Changing a minibinder against sporulation protein YqfC

The target is sporulation protein YqfC from unclassified Bacillota, possibly a single domain of it.

Target sequence: MQREGSAVERERPSVAERLVHALDLPPEVLLNVPKTTLIGNVQVLVENHLGLLQYDPRAMRIRTARGELVITGAGLRIGSILPRELVVDGRIVHVELRR

Starting binder: SFNSVFNLLPNMGGGLEPTEEELVIQIRFIKLKQDLKAGEGSPEEIEKKRKELRELEPVYEAIIEKYEKSPDPDYELIEAMKKILEEVREYLNQ

Here is the predicted structure of the unmutated complex.
Amino acid sequence: MQREGSAVERERPSVAERLVHALDLPPEVLLNVPKTTLIGNVQVLVENHLGLLQYDPRAMRIRTARGELVITGAGLRIGSILPRELVVDGRIVHVELRR
Amino acid sequence: SFNSVFNLLPNMGGGLEPTEEELVIQIRFIKLKQDLKAGEGSPEEIEKKRKELRELEPVYEAIIEKYEKSPDPDYELIEAMKKILEEVREYLNQ
Repeated sequence: MQREGSAVERERPSVAERLVHALDLPPEVLLNVPKTTLIGNVQVLVENHLGLLQYDPRAMRIRTARGELVITGAGLRIGSILPRELVVDGRIVHVELRR
Repeated sequence: SFNSVFNLLPNMGGGLEPTEEELVIQIRFIKLKQDLKAGEGSPEEIEKKRKELRELEPVYEAIIEKYEKSPDPDYELIEAMKKILEEVREYLNQ
């Protein structure tokens, strides 16, 4: 943990964390939310996924607690494997959250 | 708005709760297939990946069977996993 000049701490809360607190929602709402991070047009990181519904170089469909995440493009591949993280590399054209 | 927060709630339609280990195995199985289809690496590297894929095949199939027996199966996910298993078997000349 980095401590240079810091008394602390936790990182700044995300927008979703602030909304959950402001609306007095149960904290498990955050634990089930898929988090999707698009890095340019070359990589999508998906946290808290529930498995892969479709994979091929033009489309990946990823099951989430809210339905599915659809990534379309070209040359799509799985980039790395982490316990709750799916990394998709390739040329990203479209990202859609579908129920 | 309040409606935006409701979109954050879990989808109550799916009952499947994969473990972290099951997700890693599922994704590793798919990635090995993709890497082998790309054909990169020395013959020795390729053979090591084929061997790992063969070793994971029964584990991956057991995960499918577990998901089929869950109280509220995600049949679309299960069918996608079965399709991947068939493609791997065809690749391995099963």

Every structure and binding effect described here is predicted by computation, not measured.

Round 1. Suppose P10N/Q26T/D35E is introduced into the starting binder. What happens to its predicted binding?

Result: It likely weakens greatly. Binder Q26, in helix 2, starts with a hydrogen bond to the backbone of target L52, while P10 only grazes the target and D35 has no steady partner. Threonine may be too short for that bond, but the variant cannot be placed reliably, so this is a guess.

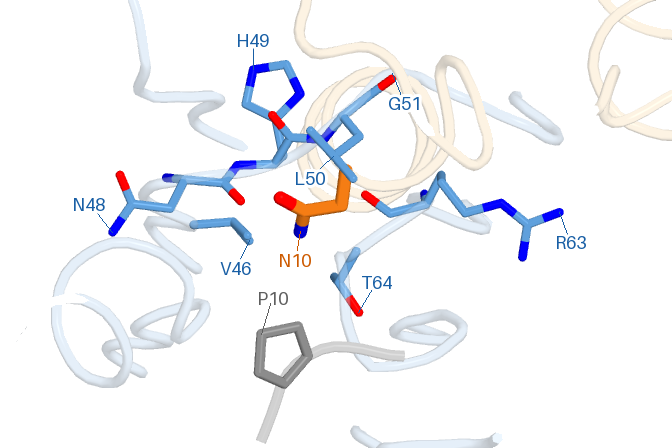
P10N overlaid on the earlier pose near target H49, L50 and R63, with the old side chain gray, the new one orange and target residues blue. Here and below, any dashes link polar atoms that lie close in one sampled model; the text follows the consensus of the predictions, so the two can differ.

Round 2. Does R28Q/I30L/D74N make the modelled association less stable?

Result: Yes, much less stable. In the current lead, still the starting binder, R28 rests on target I81, I30 fits against target L52, Y55 and I78, and loop residue D74 pairs with target R63. Asparagine lacks the charge for that salt bridge, though no dependable structure emerges to show which change matters.

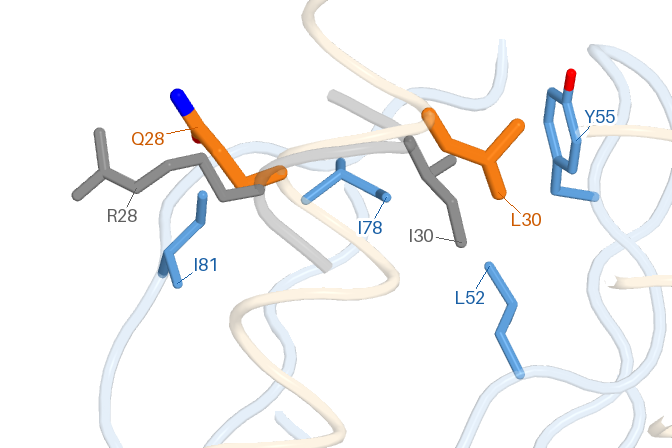
I30L/R28Q overlaid on the earlier pose beside target L52, Y55, I78 and I81.

Round 3. Would N11F/L23I/E76I/L77V be expected to give a better binder than the current lead?

Result: No, a far worse one, with no trustworthy placement. Binder N11 is peripheral, but L23 covers target H49 and L50. In helix 4, L77 lies on target G51 and L53, and E76 forms salt bridges with target R61 and R63. Isoleucine cannot keep those bridges, and branching near the backbone may spoil the fit at the two leucine positions.

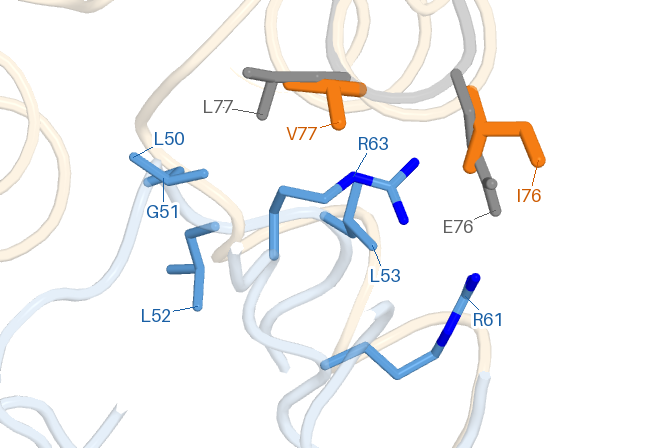
E76I/L77V overlaid on the earlier pose near target G51, L53, R61 and R63.

Round 4. Is the predicted effect of N11Q/Q26F/L77V on affinity positive, negative or null?

Result: Strongly negative. The binding geometry is again unresolved. Phenylalanine cannot supply binder Q26's hydrogen bond to target L52, and valine may fall short of target G51 and L53. Either could contribute.

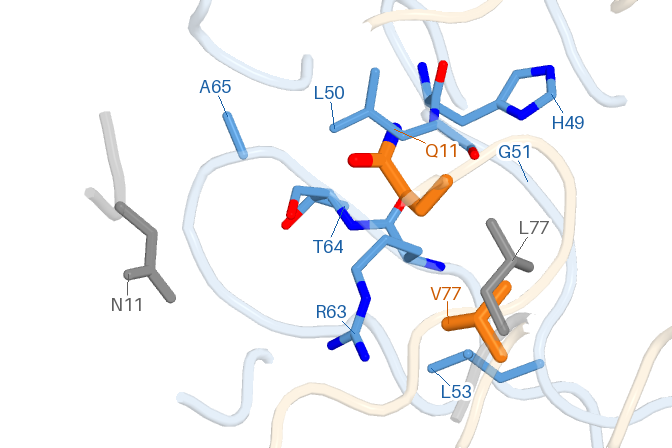
L77V/N11Q overlaid on the earlier pose near target G51, L53 and A65.

Round 5. Which direction does computed binding move with N7Y/L8Y/E76I?

Result: Downward. Binder positions 7 and 8, in helix 1, make no lasting contact before or after. I76 still touches target L53 and leans on R63, but both salt bridges are gone. This suggests that charge pairing is worth more here than escaping the nearby negative charge of target E68.

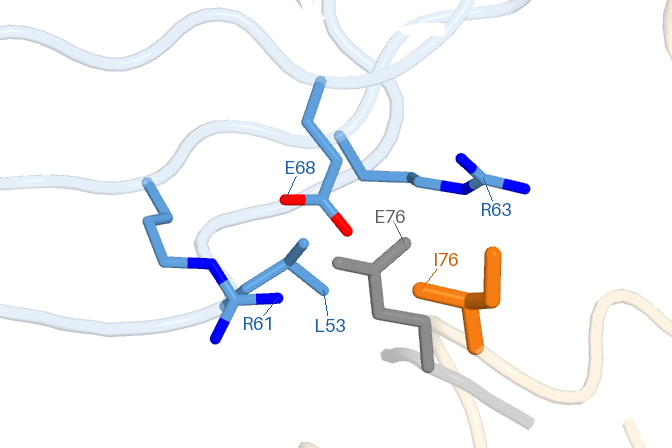
E76I among target L53, R61, R63 and E68.

Round 6. Suppose the binder receives V5I/I27N/G39N/I84R. How does its predicted binding respond?

Result: It probably weakens. Binder I27 nestles among target H49, I78, I81 and L86, whereas N27 offers only a hydrogen bond to H49. I5 loses valine's contact with target L25, N39 stays clear of the target, and R84 bonds to the target L52 backbone. The binder shifts, losing contacts with target I81 and Y55 elsewhere. The new polar bonds apparently fail to repay the lost packing.

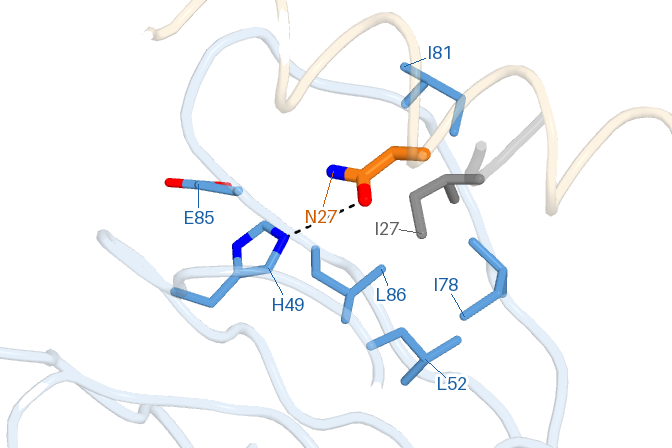
I27N among target H49, I78, I81 and L86.

Round 7. Does V24Q/I30V/K33L make the modelled association less stable?

Result: No, it becomes more stable, and this variant is now the current lead. Binder position 24 leaves target I81 to rest on P83 and hydrogen-bond to its backbone. The smaller V30 still reaches target L52, Y55 and I78, while L33, like the lysine, only brushes Y55. Binder E40 gains a salt bridge with target R77. The new polar links may help, but no change is isolated.

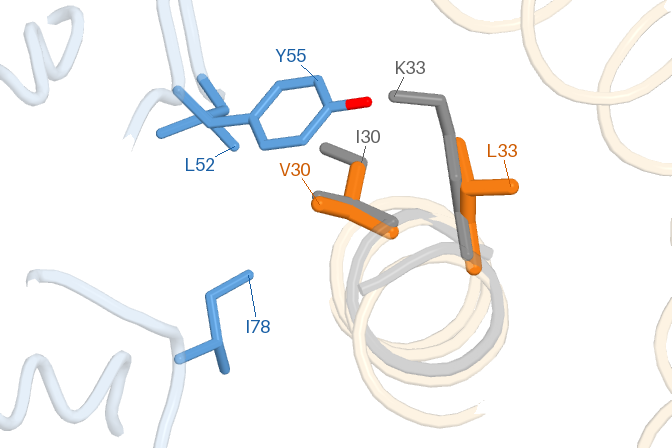
I30V/K33L beside target L52, Y55 and I78.

Round 8. Would L23W/D35N/D74P/A80V be expected to bind better than the current lead?

Result: No, far worse, and no reliable complex emerges. The changes remove the charges pairing binder D35 with target R77 and binder D74 with target R63. They also add bulk where L23 meets target H49 and L50 and where A80 meets target L53. Lost attraction and crowding are both plausible.

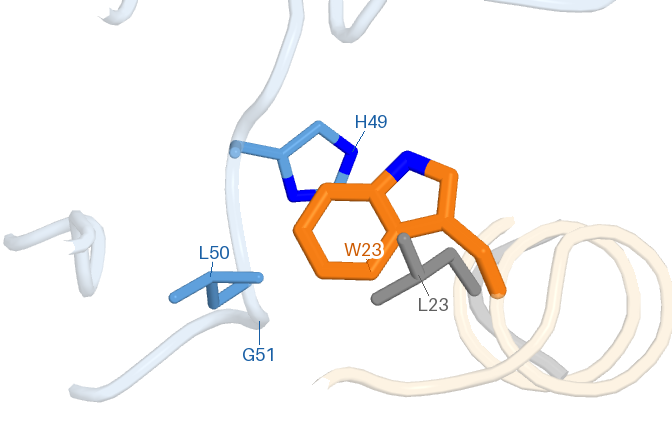
L23W overlaid on the earlier pose beside target H49, L50 and G51.

Round 9. Is the predicted effect of I27A/K31N/A62K positive, negative or null?

Result: Strongly negative, leaving the binder's placement uncertain. In the current lead, I27 contacts target H49, I78 and L86, and K31 stretches along target I78, G79 and I81, bonding to the I78 backbone. Shortening both may strip too much from one patch. Binder A62, in helix 3, has no steady contact to lose.

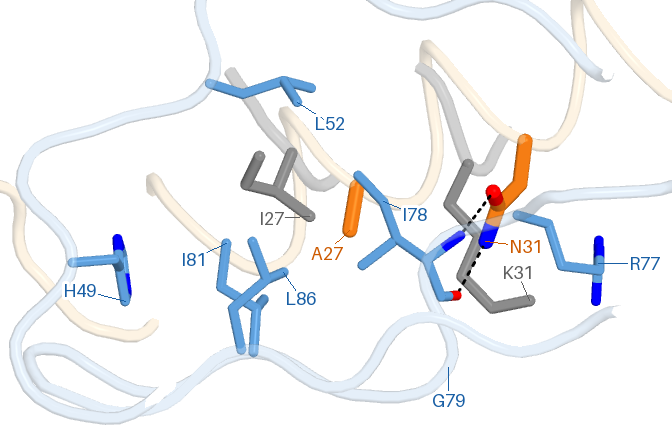
K31N/I27A near target H49, I78, G79, I81 and L86.

Round 10. Which way does computed binding move with R28G/L77M/A80K?

Result: Sharply downward. Binder G28 nearly loses touch with target I81, and glycine tends to loosen a helix. M77 extends leucine's contacts to target L52 and R63. K80 stays on target L53 but brings a positive charge close to R61. That repulsion may add to the cost, as may binder I27 parting from target L86.

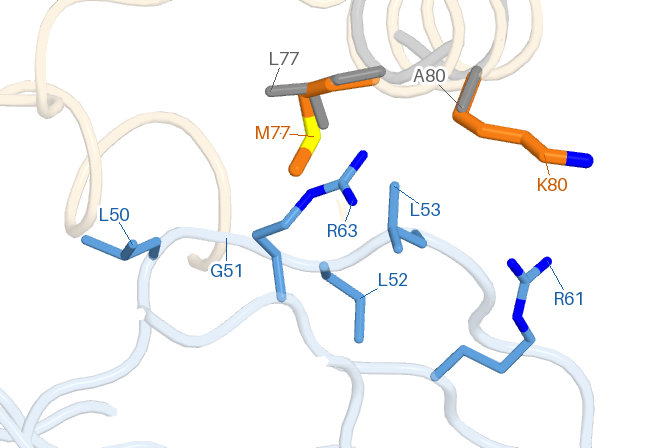
L77M/A80K near target L53, R61 and R63, with the old binder overlaid on the new pose.

Round 11. Suppose V30I/K31R/E87Q is introduced. What happens to predicted binding?

Result: It likely weakens. Binder I30 touches the same residues as valine, and R31 moves its backbone hydrogen bond from target I78 to G79. Q87 drops glutamate's bond to target Y55, although binder Q34 gains one. Binder D35 also loses its salt bridge with target R77, and binder I84 leaves Y55. Together these losses could explain the decline.

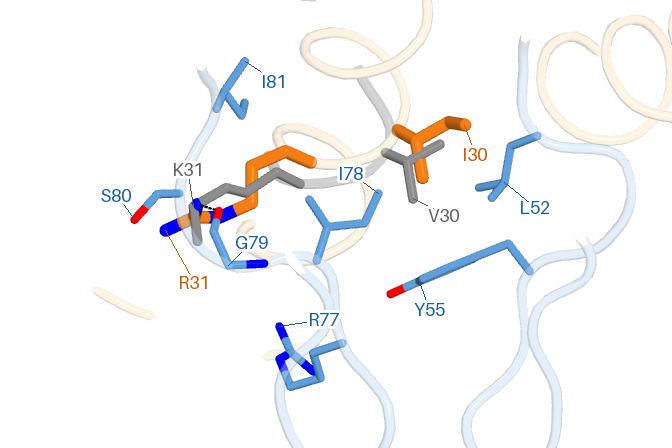
K31R/V30I near target Y55, R77, I78 and G79.

Round 12. Does L23M/A80E/E87Y make the modelled association less stable?

Result: Yes, much less stable. Binder M23 keeps target L50 but loses H49, and Y87 gives up the hydrogen bond to target Y55. Yet E80 adds contact with target Q54 and a bond to the Y55 backbone, and binder Q26 bonds to the target L52 backbone. These mixed contacts do not explain so large a drop.

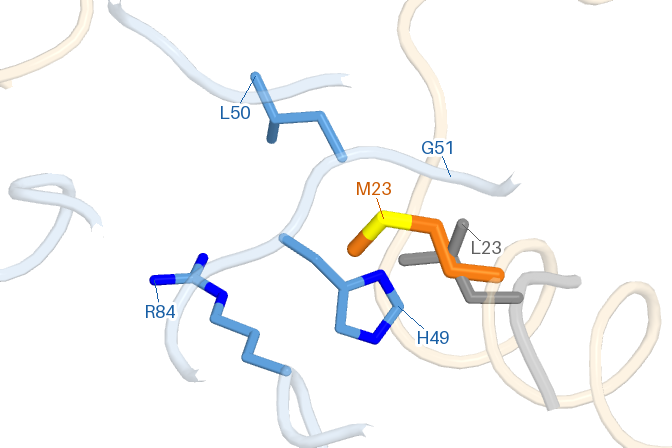
L23M near target H49, L50, G51 and R84.

Round 13. Would L16G/A62K/E87D/Y91F be expected to give a better binder?

Result: Yes, a better one, which becomes the current lead. The shorter binder D87 preserves the hydrogen bond to target Y55. Binder L33 now settles against that ring, while Q34 loses packing on target I78. Positions 16, 62 and 91 have no steady target contact in either form. A snugger fit around Y55 is one possible cause.

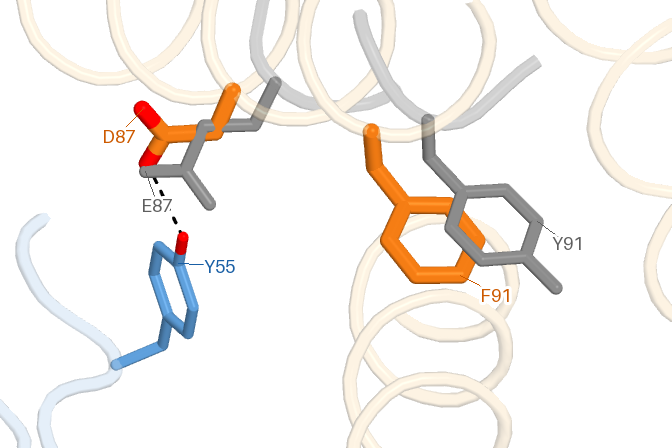
E87D/Y91F shown with target Y55.

Round 14. Is the predicted effect of Q26N/I27A/R28F/A80G positive, negative or null?

Result: Negative. Binder N26 bonds to the target L52 backbone, which glutamine only grazes in the current lead. A27 trades target H49, I78 and L86 for I81, and F28 stays on I81, while binder Q24 loses its bond to target P83. G80 all but loses target L53, suggesting that even alanine's methyl group may be useful there.

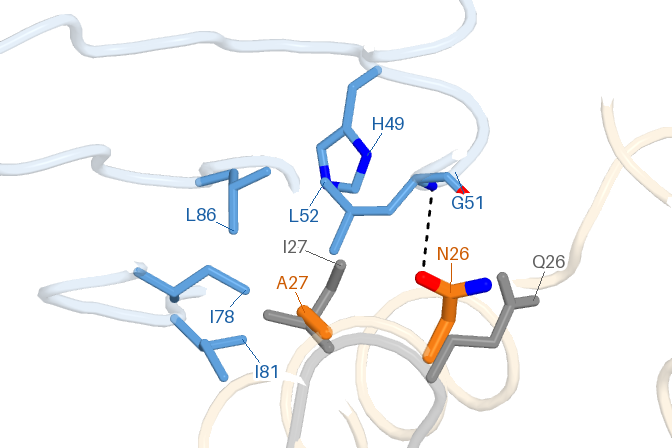
I27A/Q26N near target H49, L52, I78, I81 and L86.

Round 15. Which direction does computed binding move with I27A/R28Q/N93A?

Result: Upward, making this the current lead. Binder A27 again moves to target I81, Q28 keeps arginine's contact there, and Q24 joins them, giving up its bond to target P83. Binder E17 and E20 gain packing on target L50 and R84 respectively. Position 93 remains without a steady partner. Since I27A and R28Q also appear in losing variants, their value seems to depend on the accompanying changes.

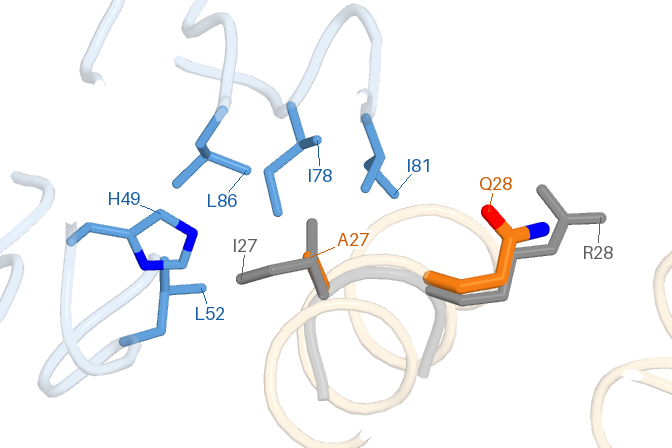
I27A/R28Q near target H49, I78, I81 and L86.

Round 16. Suppose L23V/Q28M/K37R is introduced. What happens to predicted binding?

Result: Probably little change at all, so the current lead stays. Binder V23 still covers target H49 and L50, and M28 still rests on target I81. R37 hydrogen-bonds to target Y55, which lysine hardly reaches, without any net benefit.

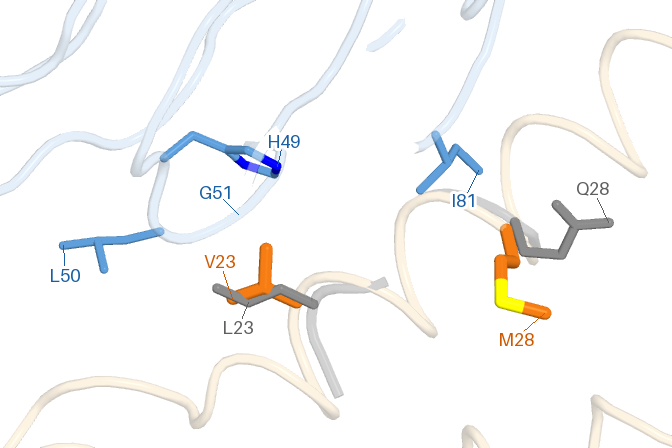
L23V/Q28M near target H49, L50 and I81.

The best design overall comes from round 15 and carries the changes of rounds 7, 13 and 15. It is predicted to bind far better than the starting binder, with a confidently modelled interface.

Final binder: SFNSVFNLLPNMGGGGEPTEEELQIQAQFVKLLQDLKAGEGSPEEIEKKRKELRELEPVYEKIIEKYEKSPDPDYELIEAMKKILEDVREFLAQ

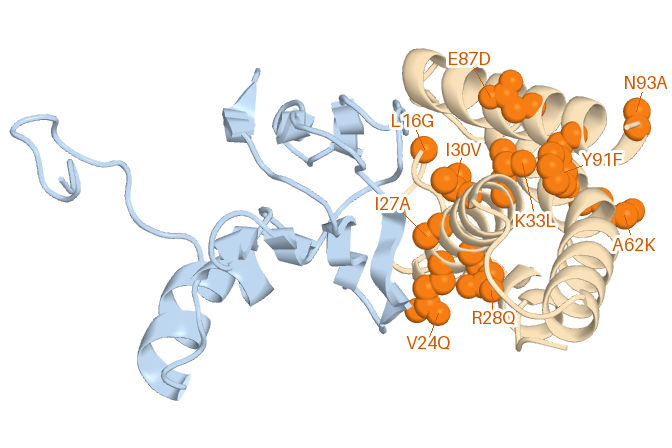
The whole final complex, with the target pale blue, the binder pale orange and side chains that differ from the start as orange spheres.

Although every change is tested in company, the predictions favor a binder whose helices 2 and 4 cover the target's nonpolar patches and meet its arginines with acids. Binder D35 and E40 pair with target R77, D74 with R63, and E76 with R61 and R63. Around target Y55, they favor nonpolar V30, L33 and I84, plus an acid at 87 to accept a hydrogen bond. Binder Q26 and Q34 supply bonds to the target backbone, and the long K31 lies along target I78 and I81.

Elsewhere the predictions favor leucine or valine at binder position 23 against target H49 and L50, and leucine at 77 with alanine at 80 against target L53. Target I81 suits a small A27 flanked by Q24 and by glutamine or methionine at 28. They argue against neutralizing the paired acids, replacing Q26, K31, L77 or A80, and putting glycine in the contacting helices.